# A nanobody against a universal stress protein: successive edits at the interface

The target is a universal stress protein from Burkholderiales; the sequence shown may be one domain of it.

Target sequence, numbered sequentially from its first residue: MYQHILVPLDGSATADRGLREAVQLAAERKSKLRLLHVIDDFPMLMEMSSVSSFDASMRKVREYGEDVLSKAQAAAAAADVQAETVLREVTQGRIADILIDEARSSGCDLIVMGTHGRRGFSRMALGSDADLVVRQSPVPVLLVRNDPQQS

Starting nanobody, the first template, numbered the same way: QVQLQESGGGLVQPGGSLRLSCAASGLTEGINGYGWFRQAPGKEREFVAMIKVRYGITDYADSVKGRFTISRDNGKNTVYLQMDSLKPEDTAVYYCAARITRHGGYYSTVGYTSWGQGTQVTVSS

The predicted pose of the binder on its target:
């Protein structure tokens, strides 16, 4: 149980909180992580003013995603946790659909996600993507609230 | 609610420079992009520059490309517009805008959910 954990990452403090929980859980259970970053910026990229601006921006988007995944993999390695990285690019559809597809196709048995922990709006702190994942996931979803006071 | 406050506008001679600032406050953690727009008298508000927060990706209207630079200070939730080589046609009220939605583009006003009150930039000899 919980042998292969999907961890979606976007470089935010919220996602990083989920990563910390997933690393700790995997270290205790000797499970492995699948670290996923999804690029969903193609509508913005398609509106850019020139082909050269598009190419430069696409490189930045990919480099950012690779950096997020590399840092997360290093954090897992520091805890002796095996982690693989996946960079997905989507031109249509929802991030939630990509997360669910990745969990199913890779054989993950748990998804660990960070979520906003803002007071007075905590129920809405689930972004539309997290809500869809919780509703539609074929596997358990562990939501980890990011409390800004807890760094 | 996000509040935006522009500053740094003023009167400058052609060829001169100004730096506009936009301070964001309130519920700022959901902001994924900023834009600068301008409105000259009798004209519609037009796109000037955008910055996407996550990647630092920027883009500009053709009329200002090479002369204007948008940047952001993560520590202060402040966005800047450095305007160099100013021309009389740059005279306008400049608005800072912020977005929290994934819908709508960065190049039109409908893509932005919060707006500042504007700051006047006047370029005349």
């Amino acid at each position: 149980m919980y042998q292969h954990i999907l961890v979606p990452l976007d470089g935010s403090a919220t996602a990083d909180r989920g990563l910390r929980e997933a690393v700790q859980l995997a270290a205790e259970r000797k499970s492995k992580l699948r670290l996923l970053h999804v690029i969903d910026d193609f509508p913005m990229l398609m509106e850019m003013s020139s082909v050269s601006s598009f190419d430069a921006s696409m490189r930045k988007v990919r480099e950012y995603g690779e950096d997020v995944l590399s840092k997360a993999q290093a954090a897992a390695a520091a805890a002796d946790v095996q982690a693989e990285t996946v960079l997905r690019e989507v031109t249509q559809g929802r991030i939630a659909d990509i997360l669910i597809d990745e969990a199913r196709s890779s054989g993950c048995d748990l998804i660990v996600m960070g979520t906003h922990g803002r007071r007075g709006f905590s129920r809405m702190a689930l972004g539309s993507d997290a809500d869809l994942v919780v509703r539609q996931s074929p596997v358990p979803v562990l939501l980890v609230r990011n409390d800004p006071q807890q760094s | 609610q996000v509040q935006l406050q522009e500053s740094g506008g003023g009167l400058v001679q052609p060829g001169g420079s100004l730096r506009l600032s936009c301070a964001a406050s309130g519920l700022t953690e959901g902001i994924n992009g900023y834009g600068w727009f301008r409105q000259a008298p009798g004209k519609e508000r037009e796109f000037v520059a955008m910055i996407k927060v996550r990647y630092g990706i920027t883009d500009y209207a053709d009329s200002v490309k090479g002369r204007f630079t948008i940047s952001r200070d993560n520590g202060k939730n402040t966005v800047y517009l450095q305007m160099d080589s100013l021309k009389p046609e740059d005279t306008a009220v400049y608005y800072c805008a912020a977005r929290i939605t994934r819908h709508g583009g960065y190049y039109s006003t409908v893509g932005y959910t919060s707006w500042g009150q504007g700051t006047q930039v006047t370029v005349s000899s």

Every structure and every verdict on binding below was computed from predicted complexes; none was measured.

1. The first candidate carried Arg102Tyr, in CDR3. With this edit the nanobody was probably a weaker binder than the template, by prediction, and the template stayed as it was. Arg102 had formed a salt bridge with the target's Asp40. Tyr102 could not be placed with confidence, so its own contacts are unknown. Tyrosine is neutral and cannot replace a salt bridge, which may have contributed to the loss, though the contacts do not show that this was the whole cause.

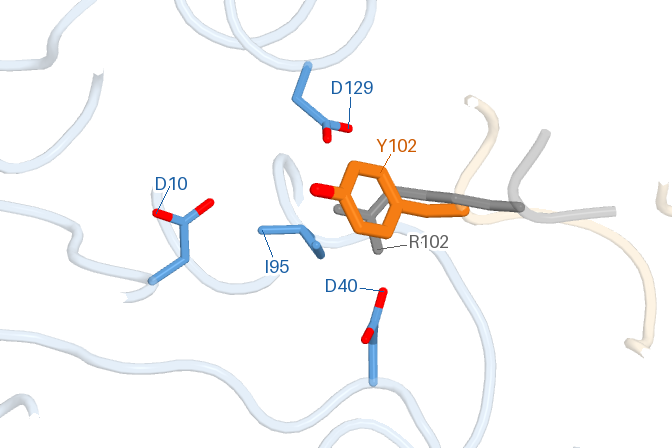
Arg102Tyr in close-up, with the old side chain in gray, the new one in orange and target residues, among them Asp10 and Asp40, in blue. The close-ups each come from a single predicted structure, whose polar contacts are dashed; the text counts only contacts that most of the models share.

2. The next candidate carried Gly104Ser, also in CDR3. Scored against the template, its predicted binding was judged better, and the edit was carried forward. Gly104 had made no steady contact with the target, whereas Ser104 rested against the target's Pro43. Elsewhere, Arg102 gained a salt bridge with the target's Asp41 and the backbone of Gly105 a hydrogen bond to Glu47, while Ile57 lost its contact with Met44. Serine offers a small side chain where glycine has none, which probably allowed the new contact with Pro43.

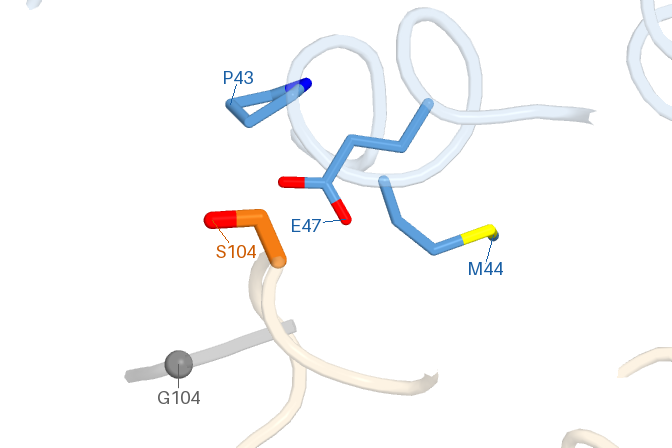
Gly104Ser, with the old binder laid onto the new pose, near the target's Pro43, Met44 and Glu47.

3. Arg54Trp changed a CDR2 residue. Its effect was to lower the predicted affinity, and by a large margin, so the template was kept. Arg54 lay against the target's Tyr64, and in the starting design's pose it also formed a salt bridge with Asp10. The model gave no trustworthy position for Trp54. Tryptophan could in principle stack on a tyrosine, but it carries no positive charge to pair with Asp10, and that is a likely reason for the fall.

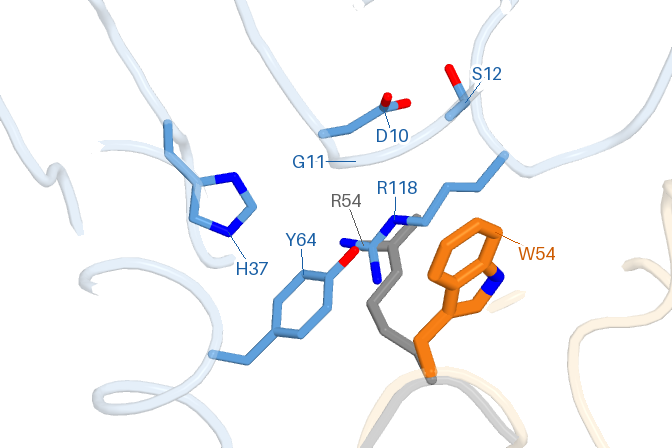
Arg54Trp in close-up, with the target's Asp10, His37, Tyr64 and Arg118 among the residues drawn.

4. Three edits came together in the next candidate: Asp59Gln in CDR2, and Ser104His and Gly105His in CDR3. Their joint effect on predicted binding was unfavorable, strongly so, and none was kept. Asp59 had touched the target's Met48 and hydrogen-bonded to both the side chain and the backbone of Ser49. Ser104 had rested on Pro43, and the backbone of Gly105 had bonded to Glu47. None of the three replacements was confidently placed. Glutamine lacks aspartate's charge, and histidine is much bulkier than serine or glycine; either change could have hurt, and this candidate cannot separate them.

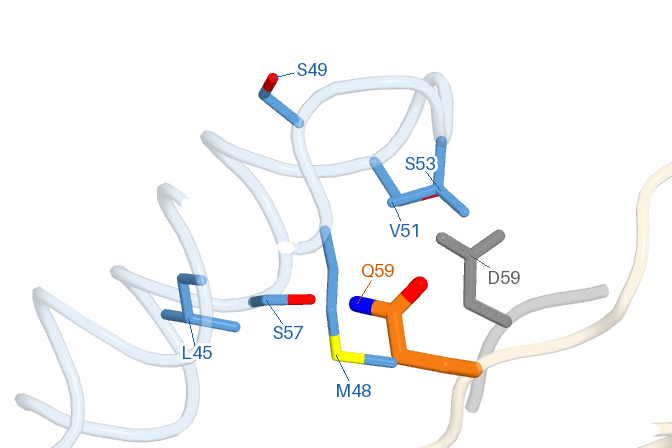
Asp59Gln in close-up, with the target's Met48, Ser49 and Ser57 among the residues drawn.

5. Thr113Ser was an edit near the end of CDR3. The variant was about the same as the template in predicted binding, and the template did not change. Neither Thr113 nor Ser113 made a steady contact with the target. The salt bridge between the binder's Arg102 and the target's Asp41 was no longer seen, yet the prediction hardly moved. Threonine and serine are both small and carry a hydroxyl, so a neutral result at a position without target contacts is unsurprising.

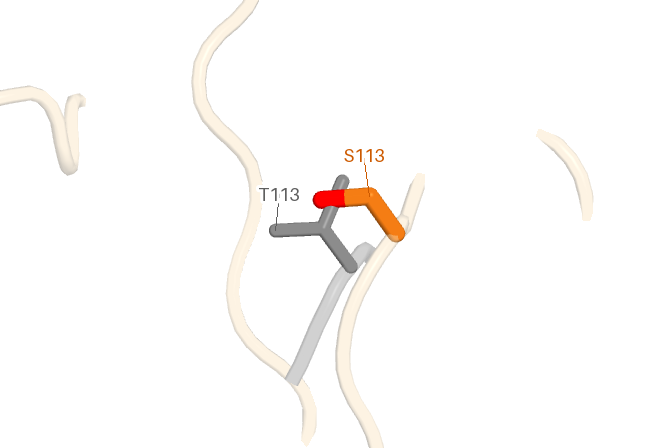
Thr113Ser in close-up, with no target residue near enough to be drawn.

6. Arg54Tyr returned to the CDR2 arginine. Under this edit, predicted binding to the target was severely impaired, and Arg54 stayed in the template. The contact at stake was again the one with the target's Tyr64, and Tyr54, like Trp54 before it, had no reliable position. Both replacements are aromatic and neutral. That both fell far suggests that an aromatic ring cannot stand in for arginine's positive charge here.

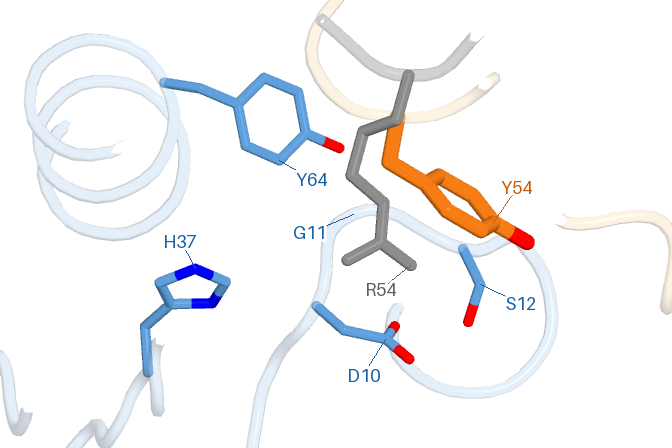
Arg54Tyr in close-up, with the target's Asp10, His37 and Tyr64 among the residues drawn.

7. Ser104Ala tested the CDR3 serine introduced earlier. Carrying it, the nanobody was probably no different a binder from the template, by prediction, and Ser104 was retained. Ser104 rested on the target's Pro43; Ala104 did the same and also touched Glu47. Alanine is close to serine in size but has no hydroxyl, so the hydroxyl is probably not essential at this position.

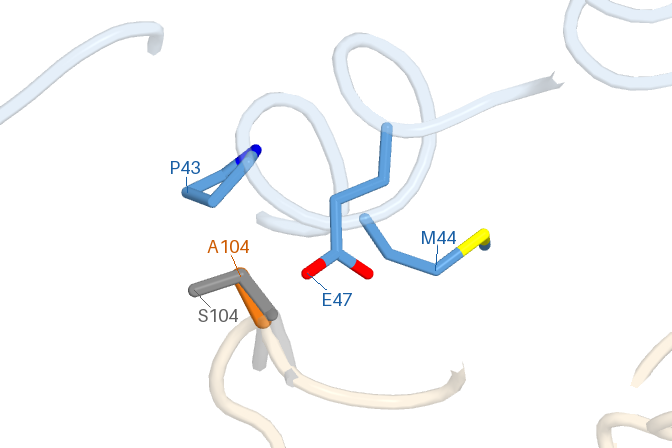
Ser104Ala in close-up, beside the target's Pro43, Met44 and Glu47.

8. The next candidate combined three CDR2 edits: Arg54Lys, Tyr55Leu and Ile57Glu. Scored against the template, its predicted binding was judged far worse, and all three were dropped. Besides the contact between Arg54 and the target's Tyr64, the template had Tyr55 hydrogen-bonded to Asp41 and lying against Asp41, Val61 and Tyr64, while Ile57 covered Met48, Ser57 and Lys60. No new side chain was placed with confidence. Leucine cannot make a side-chain hydrogen bond, and glutamate brings charge to a position that had held a greasy residue. Either may have contributed, but the shares cannot be divided.

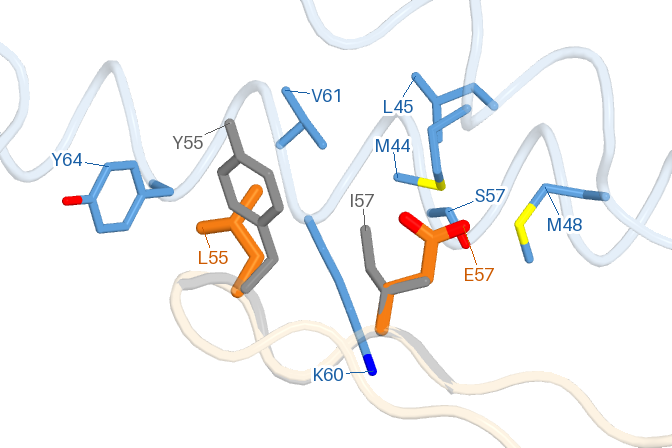
Tyr55Leu and Ile57Glu, with the variant laid onto the earlier design's pose, near the target's Met48, Lys60, Val61 and Tyr64.

9. Tyr55Arg, Gly56Asn and Thr58Ile, all in CDR2, were tried together. They lowered the predicted affinity, again by a large margin, and the template stood. Tyr55 had the hydrogen bond to the target's Asp41 and the contacts with Asp41, Val61 and Tyr64 already described. Gly56 made only slight contact with Lys60, and Thr58 only slight contact with Met48. The model did not settle on a position for any of the replacements. Arginine has no aromatic ring to lay against Val61 and Tyr64, a plausible part of the loss, although the other two edits cannot be excluded.

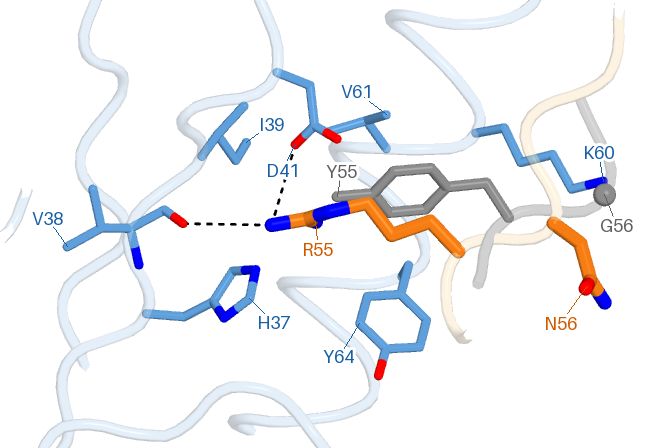
Tyr55Arg and Gly56Asn in close-up, with the target's Asp41, Lys60, Val61 and Tyr64 among the residues drawn.

10. Asp59Thr was a single edit in CDR2. Its effect on predicted binding was unfavorable, and the drop was large, so Asp59 remained. This aspartate touched the target's Met48 and hydrogen-bonded to the side chain and backbone of Ser49. Thr59 had no dependable pose. Threonine can still form hydrogen bonds through its hydroxyl, but it has no negative charge, and that difference may explain the result.

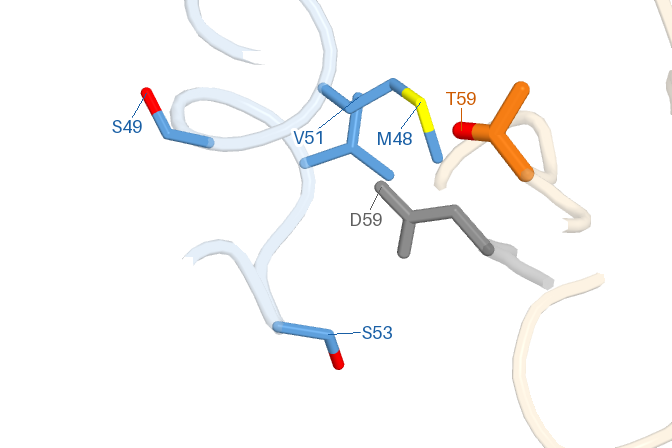
Asp59Thr in close-up, with the target's Met48, Ser49, Val51 and Ser53.

11. Asp59Val followed at the same position. This variant was a far weaker binder than the template, by prediction, and was not adopted. The contacts at risk were the same ones, with the target's Met48 and Ser49, and Val59 could not be placed reliably either. Valine has a side chain that cannot hydrogen-bond, while that of threonine can, yet both edits cost a great deal. What both lack is aspartate's carboxylate, which is therefore the likelier requirement.

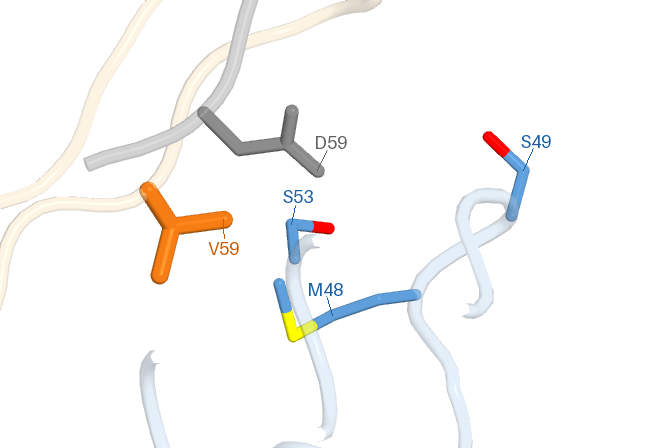
Asp59Val in close-up, with the target's Met48, Ser49 and Ser53.

12. Thr58Glu changed the neighboring CDR2 residue. Predicted binding under this edit was preserved at about the template's level, and the template stayed unchanged. Thr58 had only grazed the target's Met48, and Glu58 did no more. The edit added both size and negative charge, so the flat result suggests that this position has little direct say in binding.

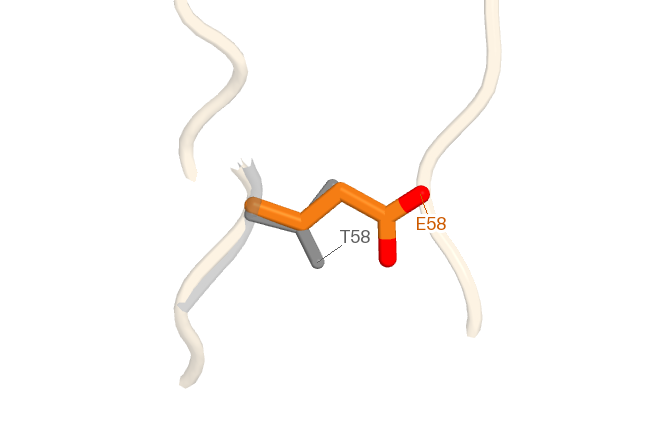
Thr58Glu in close-up, with no target residue near enough to be drawn.

13. Lys52Arg in CDR2 came together with Arg102Ser and His103Glu in CDR3. Carrying all three, the nanobody was probably a stronger binder than the template, by prediction, and all three were carried forward. Arg52 kept what Lys52 had, a salt bridge with the target's Asp41 and contact with Met44. Ser102 exchanged arginine's salt bridges with Asp40 and Asp41 for a hydrogen bond to Asp40. His103 had made slight contact with Asp40 and Met44; Glu103 made none that was steady. The binder's Met50 also gained contact with Met44. Lysine and arginine share a positive charge, which fits the salt bridge that survived, but the gain cannot be assigned to any one edit.

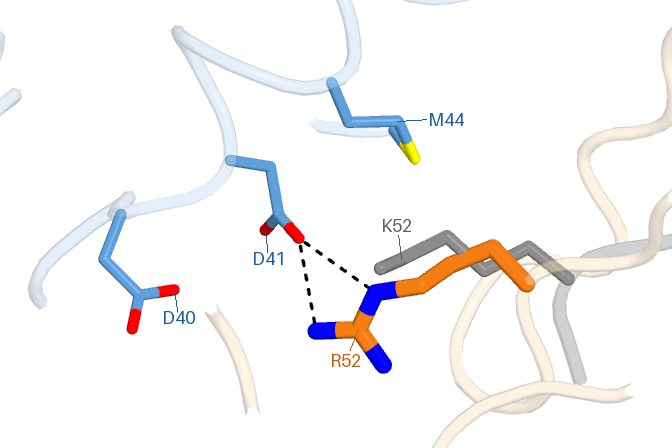
Lys52Arg in close-up, beside the target's Asp40, Asp41 and Met44.

14. Glu29Leu in CDR1 was joined by Tyr55Ala and Asp59His in CDR2. Scored against the template, the trio's predicted binding was judged far worse, and none was kept. Glu29 had a salt bridge with the target's Arg118, Tyr55 its contacts with Asp41, Val61 and Tyr64, and Asp59 its contacts with Met48 and Ser49. None of the new side chains had a confident position. Leucine is uncharged and alanine has no ring, so several contacts were probably lost at once, with no way to rank them.

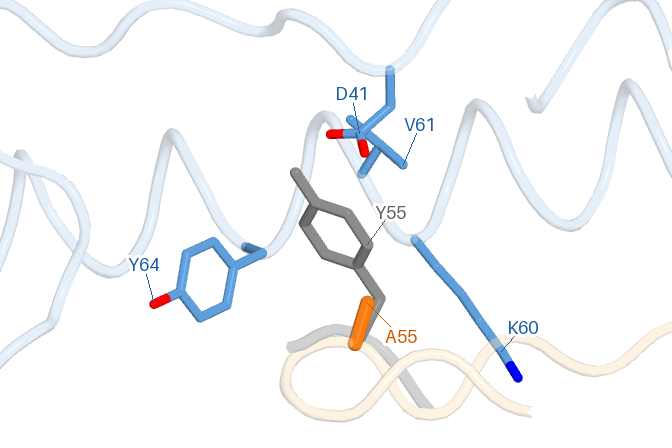
Tyr55Ala, with the variant laid onto the earlier design's pose, near the target's Asp41, Lys60, Val61 and Tyr64.

15. Gly33Thr was a single edit in CDR1. It raised the predicted affinity and was carried forward. Neither Gly33 nor Thr33 made a steady contact with the target. The changes lay in CDR3: Ser102 gained a hydrogen bond to the backbone of the target's Asp40, the backbone of Tyr106 gained one to Glu47, and Ser104 lost its contact with Pro43. The effect may therefore be indirect, but the contacts do not show how it arose.

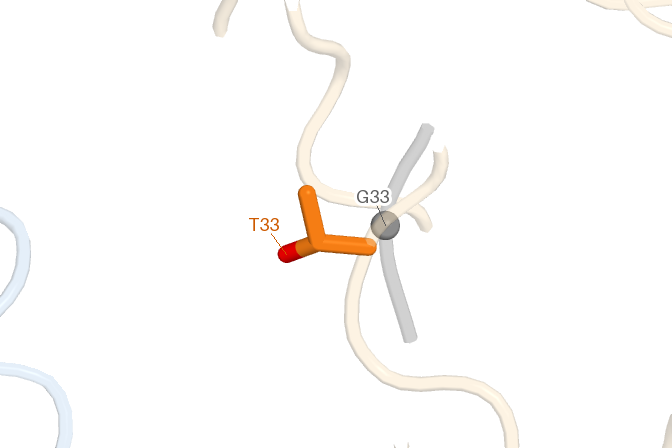
Gly33Thr in close-up, with no target residue near enough to be drawn.

16. The last candidate combined Arg52Ile and Arg54Lys in CDR2 with Tyr107Arg in CDR3. The effect on predicted binding was unfavorable, and the template was kept. Ile52 still touched the target's Met44 but lost the salt bridge with Asp41. Lys54 still lay against Tyr64, without the salt bridge to Asp10. Tyr107 had rested on Glu47, and Arg107 made only slight contact with Glu47 and Ser49. Some contacts appeared elsewhere, including one between Ile57 and Leu45, while Met50 lost Met44. Isoleucine's lack of charge accounts for one missing salt bridge, but the overall loss belongs to the three edits jointly.

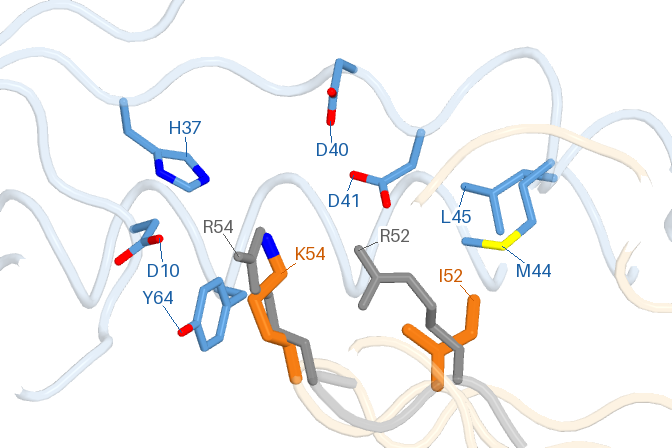
Arg54Lys and Arg52Ile in close-up, with the target's Asp10, Asp41, Met44 and Tyr64 among the residues drawn.

The best design overall was the candidate with Gly33Thr, which also carried Lys52Arg, Arg102Ser, His103Glu and Gly104Ser. It was predicted to bind far better than the starting nanobody, with moderate confidence in its modelled interface.

Final sequence: QVQLQESGGGLVQPGGSLRLSCAASGLTEGINTYGWFRQAPGKEREFVAMIRVRYGITDYADSVKGRFTISRDNGKNTVYLQMDSLKPEDTAVYYCAARITSESGYYSTVGYTSWGQGTQVTVSS

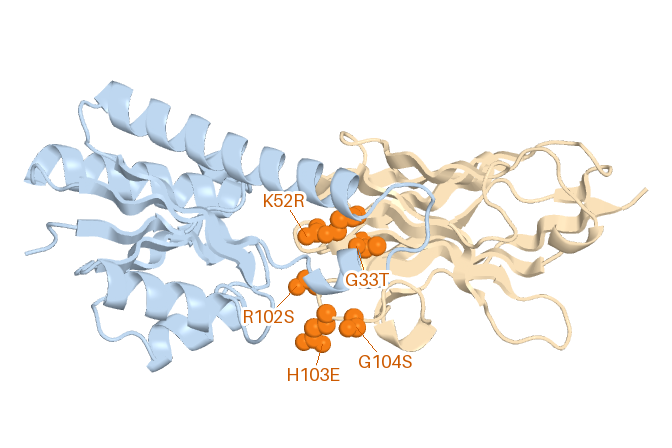
The whole final complex, with the target in pale blue, the binder in pale orange and the side chains that differ from the start as orange spheres.

For this target, the predictions favor a CDR2 that pairs charge with charge and keeps its aromatic and greasy contacts. Position 54 should be arginine, facing Asp10 and Tyr64: tryptophan and tyrosine each cost a great deal alone, and lysine appeared only in losing combinations. Position 59 should be aspartate, near Ser49, since threonine and valine alone both failed badly in the model. A positive residue at 52 suits Asp41, with arginine and lysine both able to make the salt bridge. Tyrosine at 55 and isoleucine at 57 look worth keeping, for Asp41, Val61 and Tyr64 and for Ser57 and Lys60 respectively, though their replacements were tested only in groups.

In CDR3, a small residue at 104 is favored, serine and alanine being equivalent there. Position 102 is less settled: tyrosine was predicted to be worse than arginine, while serine did well in company. Tyr107, against Glu47, is best left alone until arginine is tested there by itself. Threonine at 33 helped without touching the target, and positions 58 and 113 tolerated the single edits tried. Above all, the predictions advise against giving up the charges at 54 and 59.